# Recognizing an acidic, partly nonpolar site on a DUF1871 protein

A surface that mixes carboxylates with nonpolar side chains poses a double problem: a binder must cover the nonpolar parts without stranding charges away from water. The DUF1871 domain-containing protein from an unclassified Geomicrobium presents such a site, in which aspartates and glutamates lie among leucines, a phenylalanine and exposed backbone. The binder here is a nanobody. All structures and binding effects below are computed, and none is measured.

Target sequence: MTQTIEIAVKKIIDEWDPQLLLLGGAPLDEYDVEIKQIIVQLEKTSDANHLANRIKQIFDESFSDDHDWNACVRVAHIIWQERSSNH

Starting nanobody: QVQLQESGGGLVQPGGSLRLSCAASGSISGISWLGWYRQAPGKQRELVAAIPSDGSPNYADSVKGRFTISRDNAKNTVYLQMNSLKPEDTAVYYCTARSKSRSRMYWGQGTQVTVSS

Predicted structure:
Amino acid sequence: MTQTIEIAVKKIIDEWDPQLLLLGGAPLDEYDVEIKQIIVQLEKTSDANHLANRIKQIFDESFSDDHDWNACVRVAHIIWQERSSNH
Amino acid sequence: QVQLQESGGGLVQPGGSLRLSCAASGSISGISWLGWYRQAPGKQRELVAAIPSDGSPNYADSVKGRFTISRDNAKNTVYLQMNSLKPEDTAVYYCTARSKSRSRMYWGQGTQVTVSS
């Protein structure tokens, strides 16, 4: 159950690839530090929009950038649906 | 902290060449990826070329065969050789470095490349 959600979050984040690191040939574990932070936040958030805020905070800090809010919302909703499906 | 400084930009005619340099200084432990992005006015930033620490160079389709990325490990410097330049290559070019272990990405301030008659 927990391992399934971790696999799902990793797939969703790696497919998003907002900094194009994986497209640019980075190792497959390149986003894993941020993914772990998202997993921790997933247990602390009450809805998908709270998760979107946490994803944006994590990525903006990690990459010194301003990640698109709508993209963060889309990613968060997909993650939230995967959590609900695995409940 | 890592500091990145680009150099080598400028004005060049179509068909010409430029070589960009990006020198990294400061603590560089954990740098997993070095790359070049570019952004033209009114366009989204795009990845041009990258060297992951454990892999081969990667290029955007728009520059394959014309641009070459290389690295001097002793100097912690990355280069972008740009040949057969086109007006469409006009942009600010940014050097970047990713530290996975620090969960940080570092950006240079950018260097202007202008390809115009």

Numbering runs sequentially along each chain and follows no antibody scheme. Every edit is to the binder, and each mutant is made from and compared with the reference, the best design so far.

## Mutant 1

The S32G, P52E, R98P, K100R variant is predicted to be a far weaker binder than the starting design. It has no reliable pose, so only the old contacts can guide us. In the binder's CDR3, R98 pairs with target E30 and E34 and lies against L21 and F63, while K100 pairs with target D29. Binder S32 (CDR1) hydrogen-bonds to target E30, and binder P52 (CDR2) rests on target G25. Losing the arginine and adding a glutamate plausibly suits an acidic site poorly.

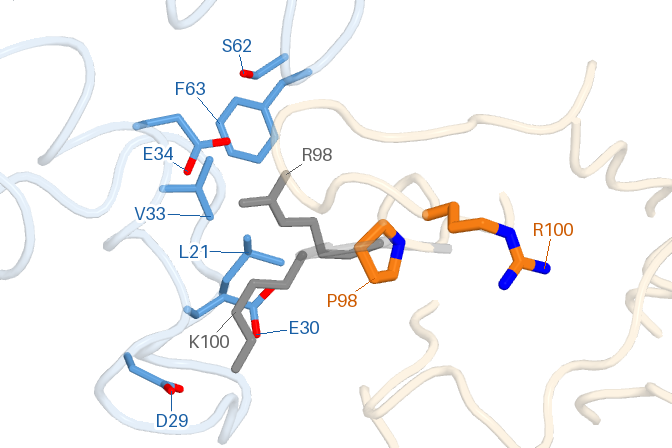
K100R and R98P laid onto the reference pose near target D29, E30 and E34, with old side chains gray, new ones orange and target residues blue. The close-ups each come from a single predicted structure, whose polar contacts are dashed; the discussion ignores those that don't recur across predictions.

## Mutant 2

The pair W33F and S103A gives a predicted gain in affinity. In CDR1, phenylalanine gives up tryptophan's hydrogen bond to the backbone of target G24, but fits against that glycine as well as L21 and A26. In CDR3, alanine loses serine's hydrogen bond to target E34, touches V33 and bonds to S62 through backbone. Both edits trade polar for nonpolar contact, which may spare the cost of dehydrating polar groups. This mutant becomes the reference.

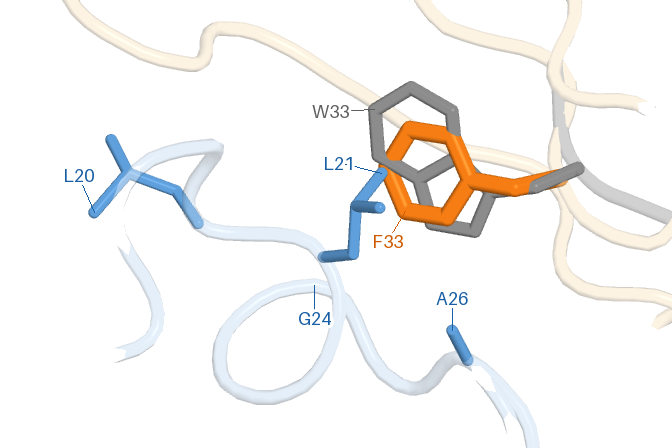
W33F beside target L21, G24 and A26.

## Mutant 3

The L34N, P52I, R102L, R104K variant probably binds better, by prediction. In CDR3, R104's salt bridge to target E61 gives way to a hydrogen bond from K104 to target S64, and binder M105 gains a backbone bond to that serine. Binder I52 only grazes target G25 and A26, and binder positions 34 and 102 make no lasting contact before or after. The bonds to S64 may help, but no edit is isolated. All four pass into the new reference.

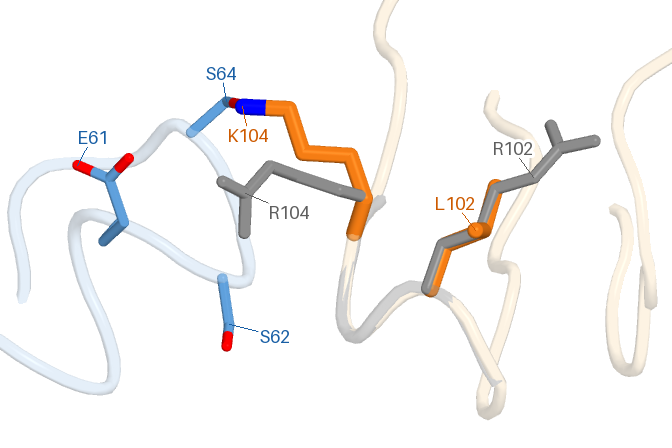
R104K and R102L near target E61, S62 and S64.

## Mutant 4

Introduce I31F, P57T, K100R and M105Q, and the result is a predicted decline in binding. Binder positions 31 (CDR1) and 57 (CDR2) stay clear of the target, and R100 keeps lysine's salt bridge to target D29. In CDR3, Q105 retains methionine's backbone bonds and contact with target F63 but leaves L21. CDR2 meanwhile gains contacts with target G24 and G25, so the cause is uncertain.

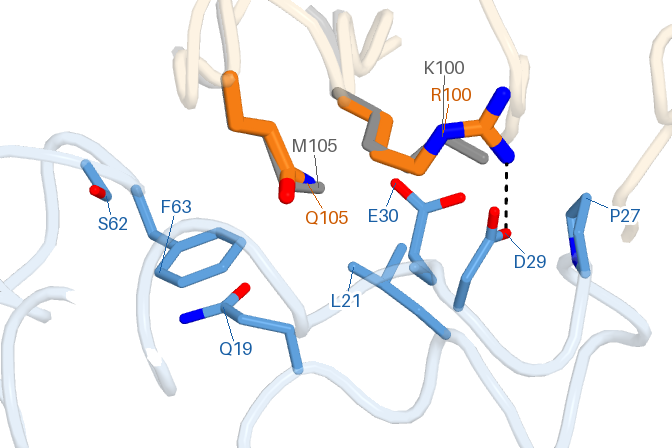
M105Q and K100R near target L21, D29 and F63.

## Mutant 5

The G30S, F33W, I52S, A103G variant is expected to be a weaker binder than the reference. Tryptophan restores its hydrogen bond to target G24, while G103 lacks the methyl group that reached target V33. Binder S30 makes no steady contact, and S52 just brushes target G25. The S32 bond to target E30 and the M105 contact with target L21 also disappear. A looser fit may be responsible.

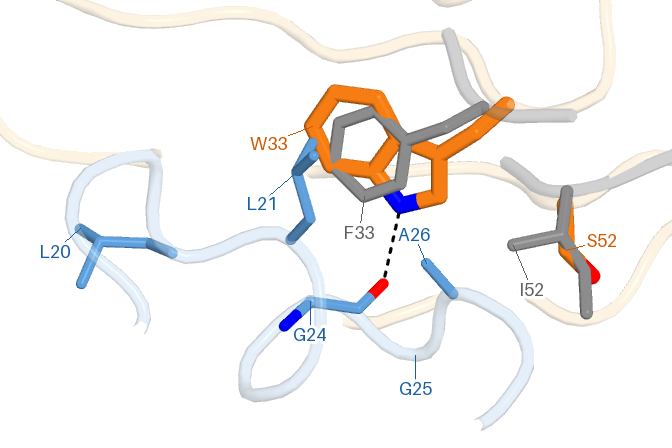
F33W and I52S near target L21, G24, G25 and A26.

## Mutant 6

The combination I52T, N58P, R98S and K104E gives a large predicted loss of affinity. No dependable pose emerges. Serine cannot reproduce R98's salt bridges, E104 brings negative charge near target E61, and proline replaces the CDR2 asparagine that rests on target G24. Poorer charge complementarity is a reasonable inference.

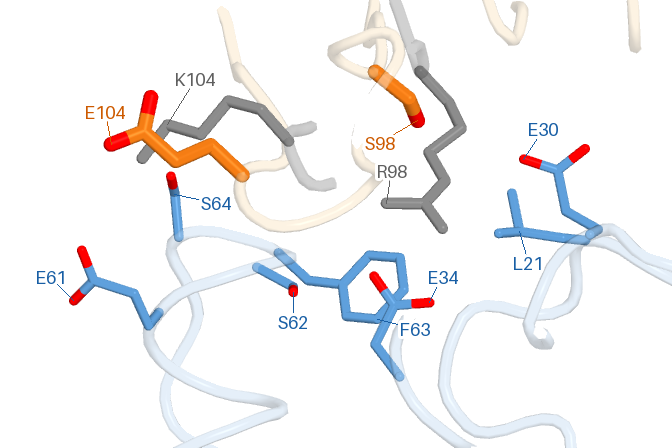
R98S and K104E laid onto the reference pose near target E30, E34, E61 and S64.

## Mutant 7

The R98K, K104N variant is modelled to bind far worse. K98 still reaches target L21, F63 and E30, but loses the salt bridge to E34 and the hydrogen bond to E30's backbone. N104 loses the bond to target S64, and binder S32 and K100 both slip from target E30. Arginine's broad guanidinium can span partners that lysine's compact ammonium may not, although the second edit could share the blame.

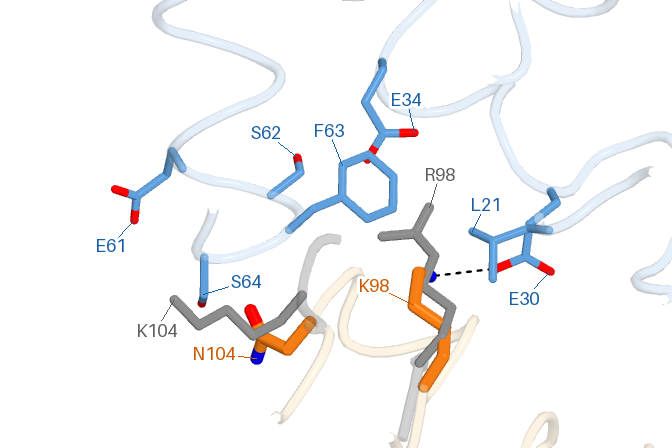
R98K and K104N near target E30, E34, S62 and S64.

## Mutant 8

Introduce I52Y and M105Y, and predicted binding declines steeply. Y52 meets target P27, while Y105 touches target L21, E30 and F63 but loses the backbone bond to S64. The whole pose shifts: binder F33 leaves target L21 and G24 for P27, and binder S32 releases target E30. The added bulk appears to create new contacts at the expense of established ones.

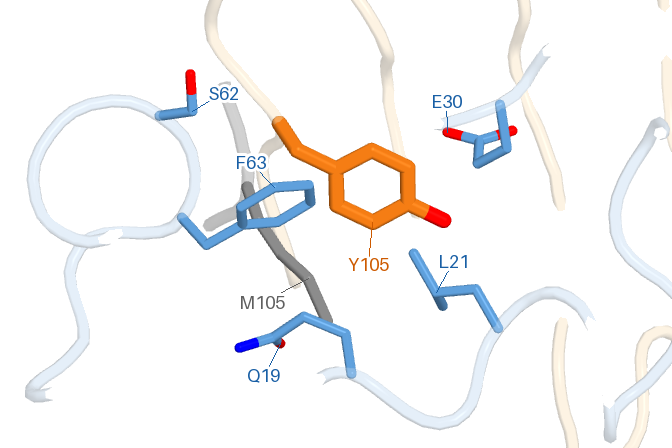
M105Y near target L21, E30 and F63.

## Mutant 9

The N58L, M105L variant is computed to be a much weaker binder than the reference. L58 rests on target G24 as asparagine does. L105 keeps target F63 and S62 but loses L21 and the backbone bond to S64, and binder R98 also leaves target L21. Branched leucine may fit less easily than flexible methionine, though the two edits are not separated.

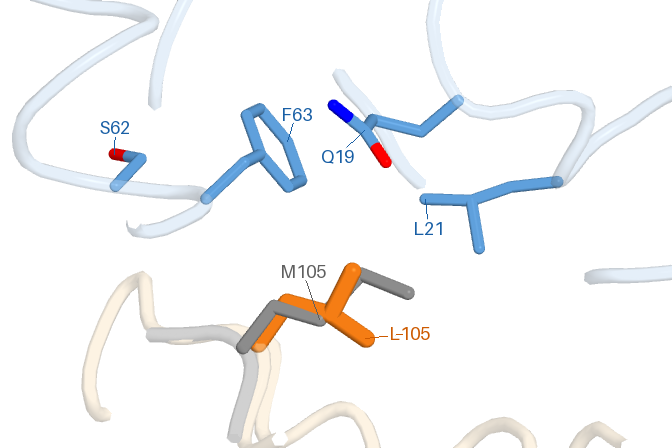
M105L near target L21, S62 and F63.

## Mutant 10

The pair F33L and R98Y brings a large predicted drop in affinity. The model finds no trustworthy pose. Leucine removes the flat ring lying on target L21, G24 and A26, and neutral tyrosine cannot form salt bridges with target E30 and E34. Either change could matter.

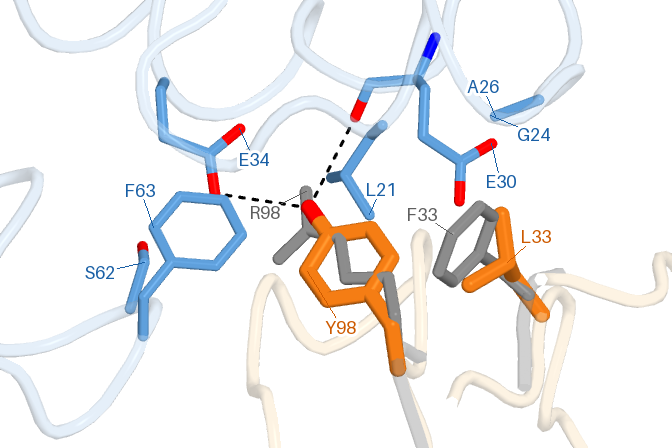
R98Y and F33L laid out near target L21, A26, E30 and E34.

## Mutant 11

The K100R, M105Q variant is expected to bind about equally, and the reference is retained. R100 preserves the salt bridge to target D29. Q105 leaves target L21, but keeps F63 and the backbone bonds to S62 and S64, and adds a hydrogen bond to target Q19. Since this pair is tolerated, mutant 4's decline points toward I31F or P57T, perhaps acting through loop shape.

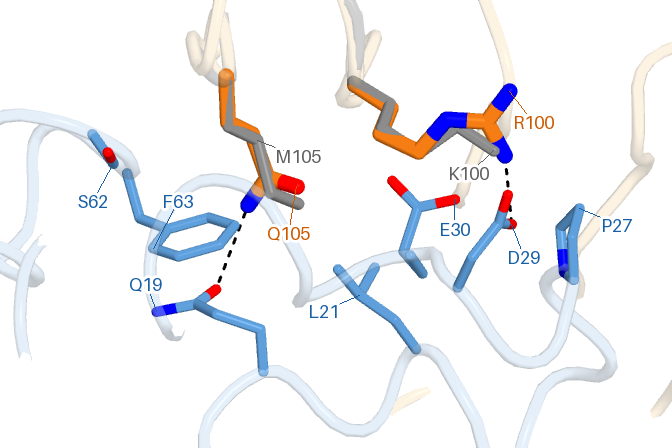
M105Q and K100R near target Q19, L21, D29 and F63.

## Mutant 12

Introduce G30S, N34L, K100R and M105Q, and the prediction is a sharp decline in binding. R100 and Q105 behave much as in mutant 11, without the bond to target Q19, while binder N58 gains bonds to the backbone of target L23 and G24. Only G30S and N34L distinguish the two mutants, yet neither position holds a steady contact. The contacts do not explain the loss, which may reflect CDR1 conformation.

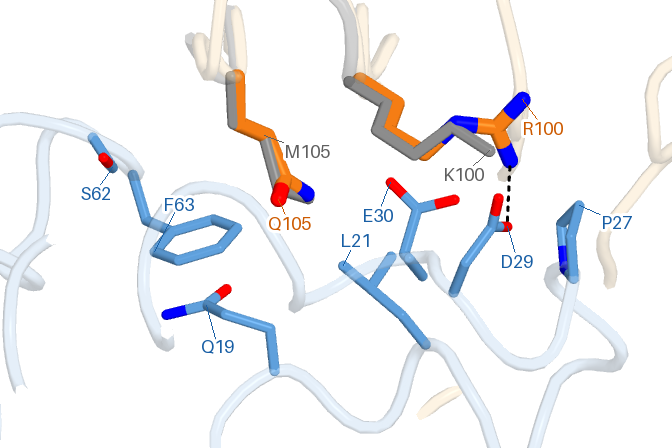
M105Q and K100R near target Q19, D29, S62 and F63.

## Mutant 13

The R98Y, K100R variant is predicted to be a far weaker binder than the reference. Y98 covers target L21, E30 and F63 and hydrogen-bonds to E34, but arginine's salt bridges are gone, as is the M105 contact with target L21. R100 still pairs with target D29 and is tolerated in mutant 11, so R98Y is the likelier cause. Covering the same surface apparently cannot replace pairing its charges.

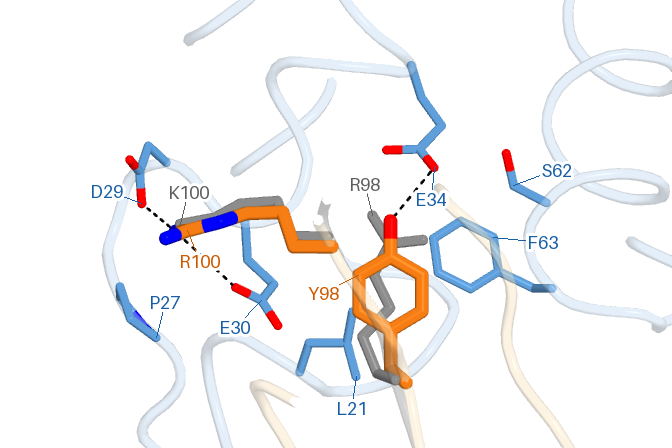
R98Y and K100R near target D29, E30 and E34.

## Mutant 14

The set S32T, I52F, R98A and K100R gives a large computed loss of affinity. No pose is convincing. Threonine retains a hydroxyl and F52 adds bulk at a lightly touching position, while A98 removes both the charge facing target E30 and E34 and the chain lying on L21 and F63. That removal is the leading suspect.

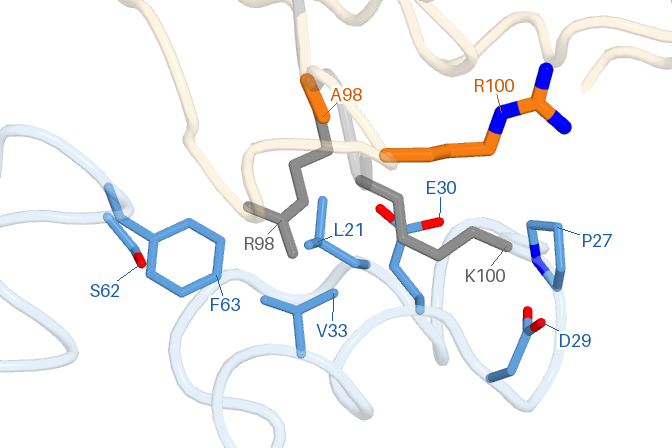
K100R and R98A laid onto the reference pose near target D29, E30 and F63.

## Mutant 15

The S32T, A50S, N58M, K100I variant is modelled to bind about as well as the reference, which stays in place. T32 keeps the hydrogen bond to target E30. In CDR2, S50 replaces alanine's packing on target G24 with a bond to its backbone, and M58 still rests there. I100 forfeits the salt bridge to target D29 but lies against D29, E30 and V33, which may compensate. Binder R98 loses target L21 while keeping its salt bridges.

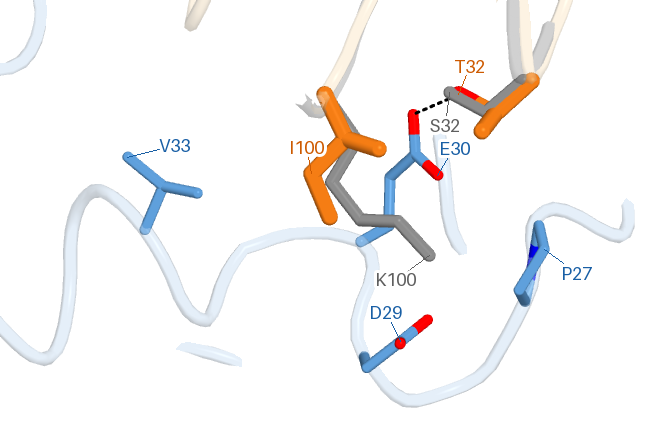
K100I and S32T near target D29, E30 and V33.

## Mutant 16

Introduce S32G, F33I, N58S and R98A, and expected binding falls steeply. No credible pose remains. The edits remove the hydroxyl and guanidinium that engage target E30, take the aromatic ring from target L21, and shorten the side chain over target G24. Their separate costs are unknown.

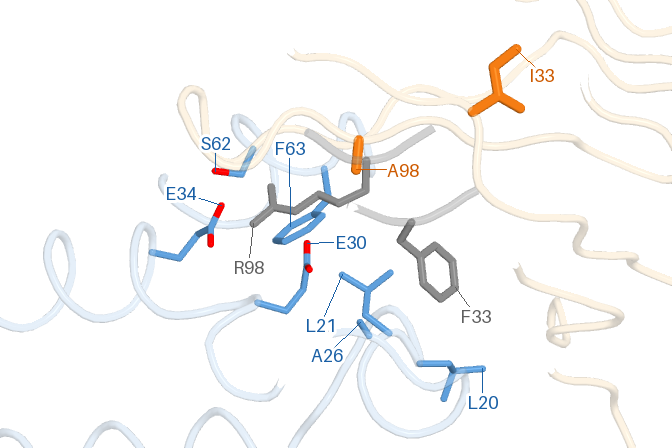
R98A and F33I laid onto the reference pose near target L21, A26, E30 and E34.

## What the target wants

The best design is mutant 3, which carries W33F, L34N, P52I, R102L, S103A and R104K. It has a confidently modelled interface and is predicted to bind far better than the starting nanobody.

Final sequence: QVQLQESGGGLVQPGGSLRLSCAASGSISGISFNGWYRQAPGKQRELVAAIISDGSPNYADSVKGRFTISRDNAKNTVYLQMNSLKPEDTAVYYCTARSKSLAKMYWGQGTQVTVSS

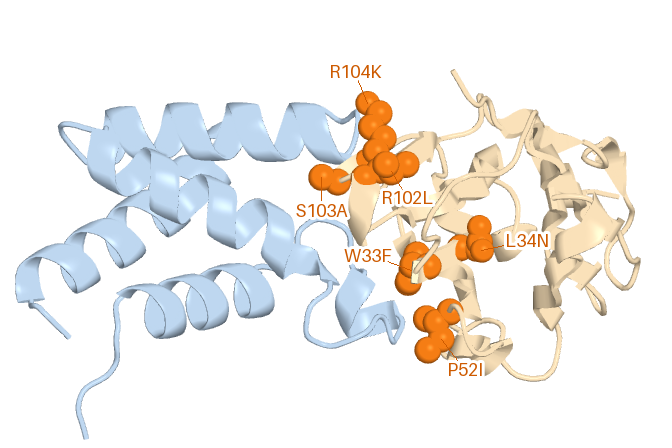
The final complex, with the target pale blue, the binder pale orange and side chains that differ from the start as orange spheres.

Above all, the predictions favor arginine at binder position 98, bridging target E30 and E34 beside L21 and F63. Every mutant that replaces it fares far worse, although each carries other edits. They also favor phenylalanine at 33 over target L21, G24 and A26, a small hydroxyl side chain at 32 for target E30, and alanine at 103 against target V33. Lysine at 104 and unbranched methionine or glutamine at 105 accompany hydrogen bonds to target S62 and S64. Position 100 appears more permissive, accepting lysine, arginine or isoleucine in the combinations tried.

The framework contributes too, though its role is untested: binder Y37, R45, L47 and W107 meet target Q19, D65, L20 and F63, respectively.

The predictions argue against adding acidic residues facing this site, against large aromatics at 52 and 105, and against assuming that CDR1 positions without contacts, such as 30 and 34, are free to change.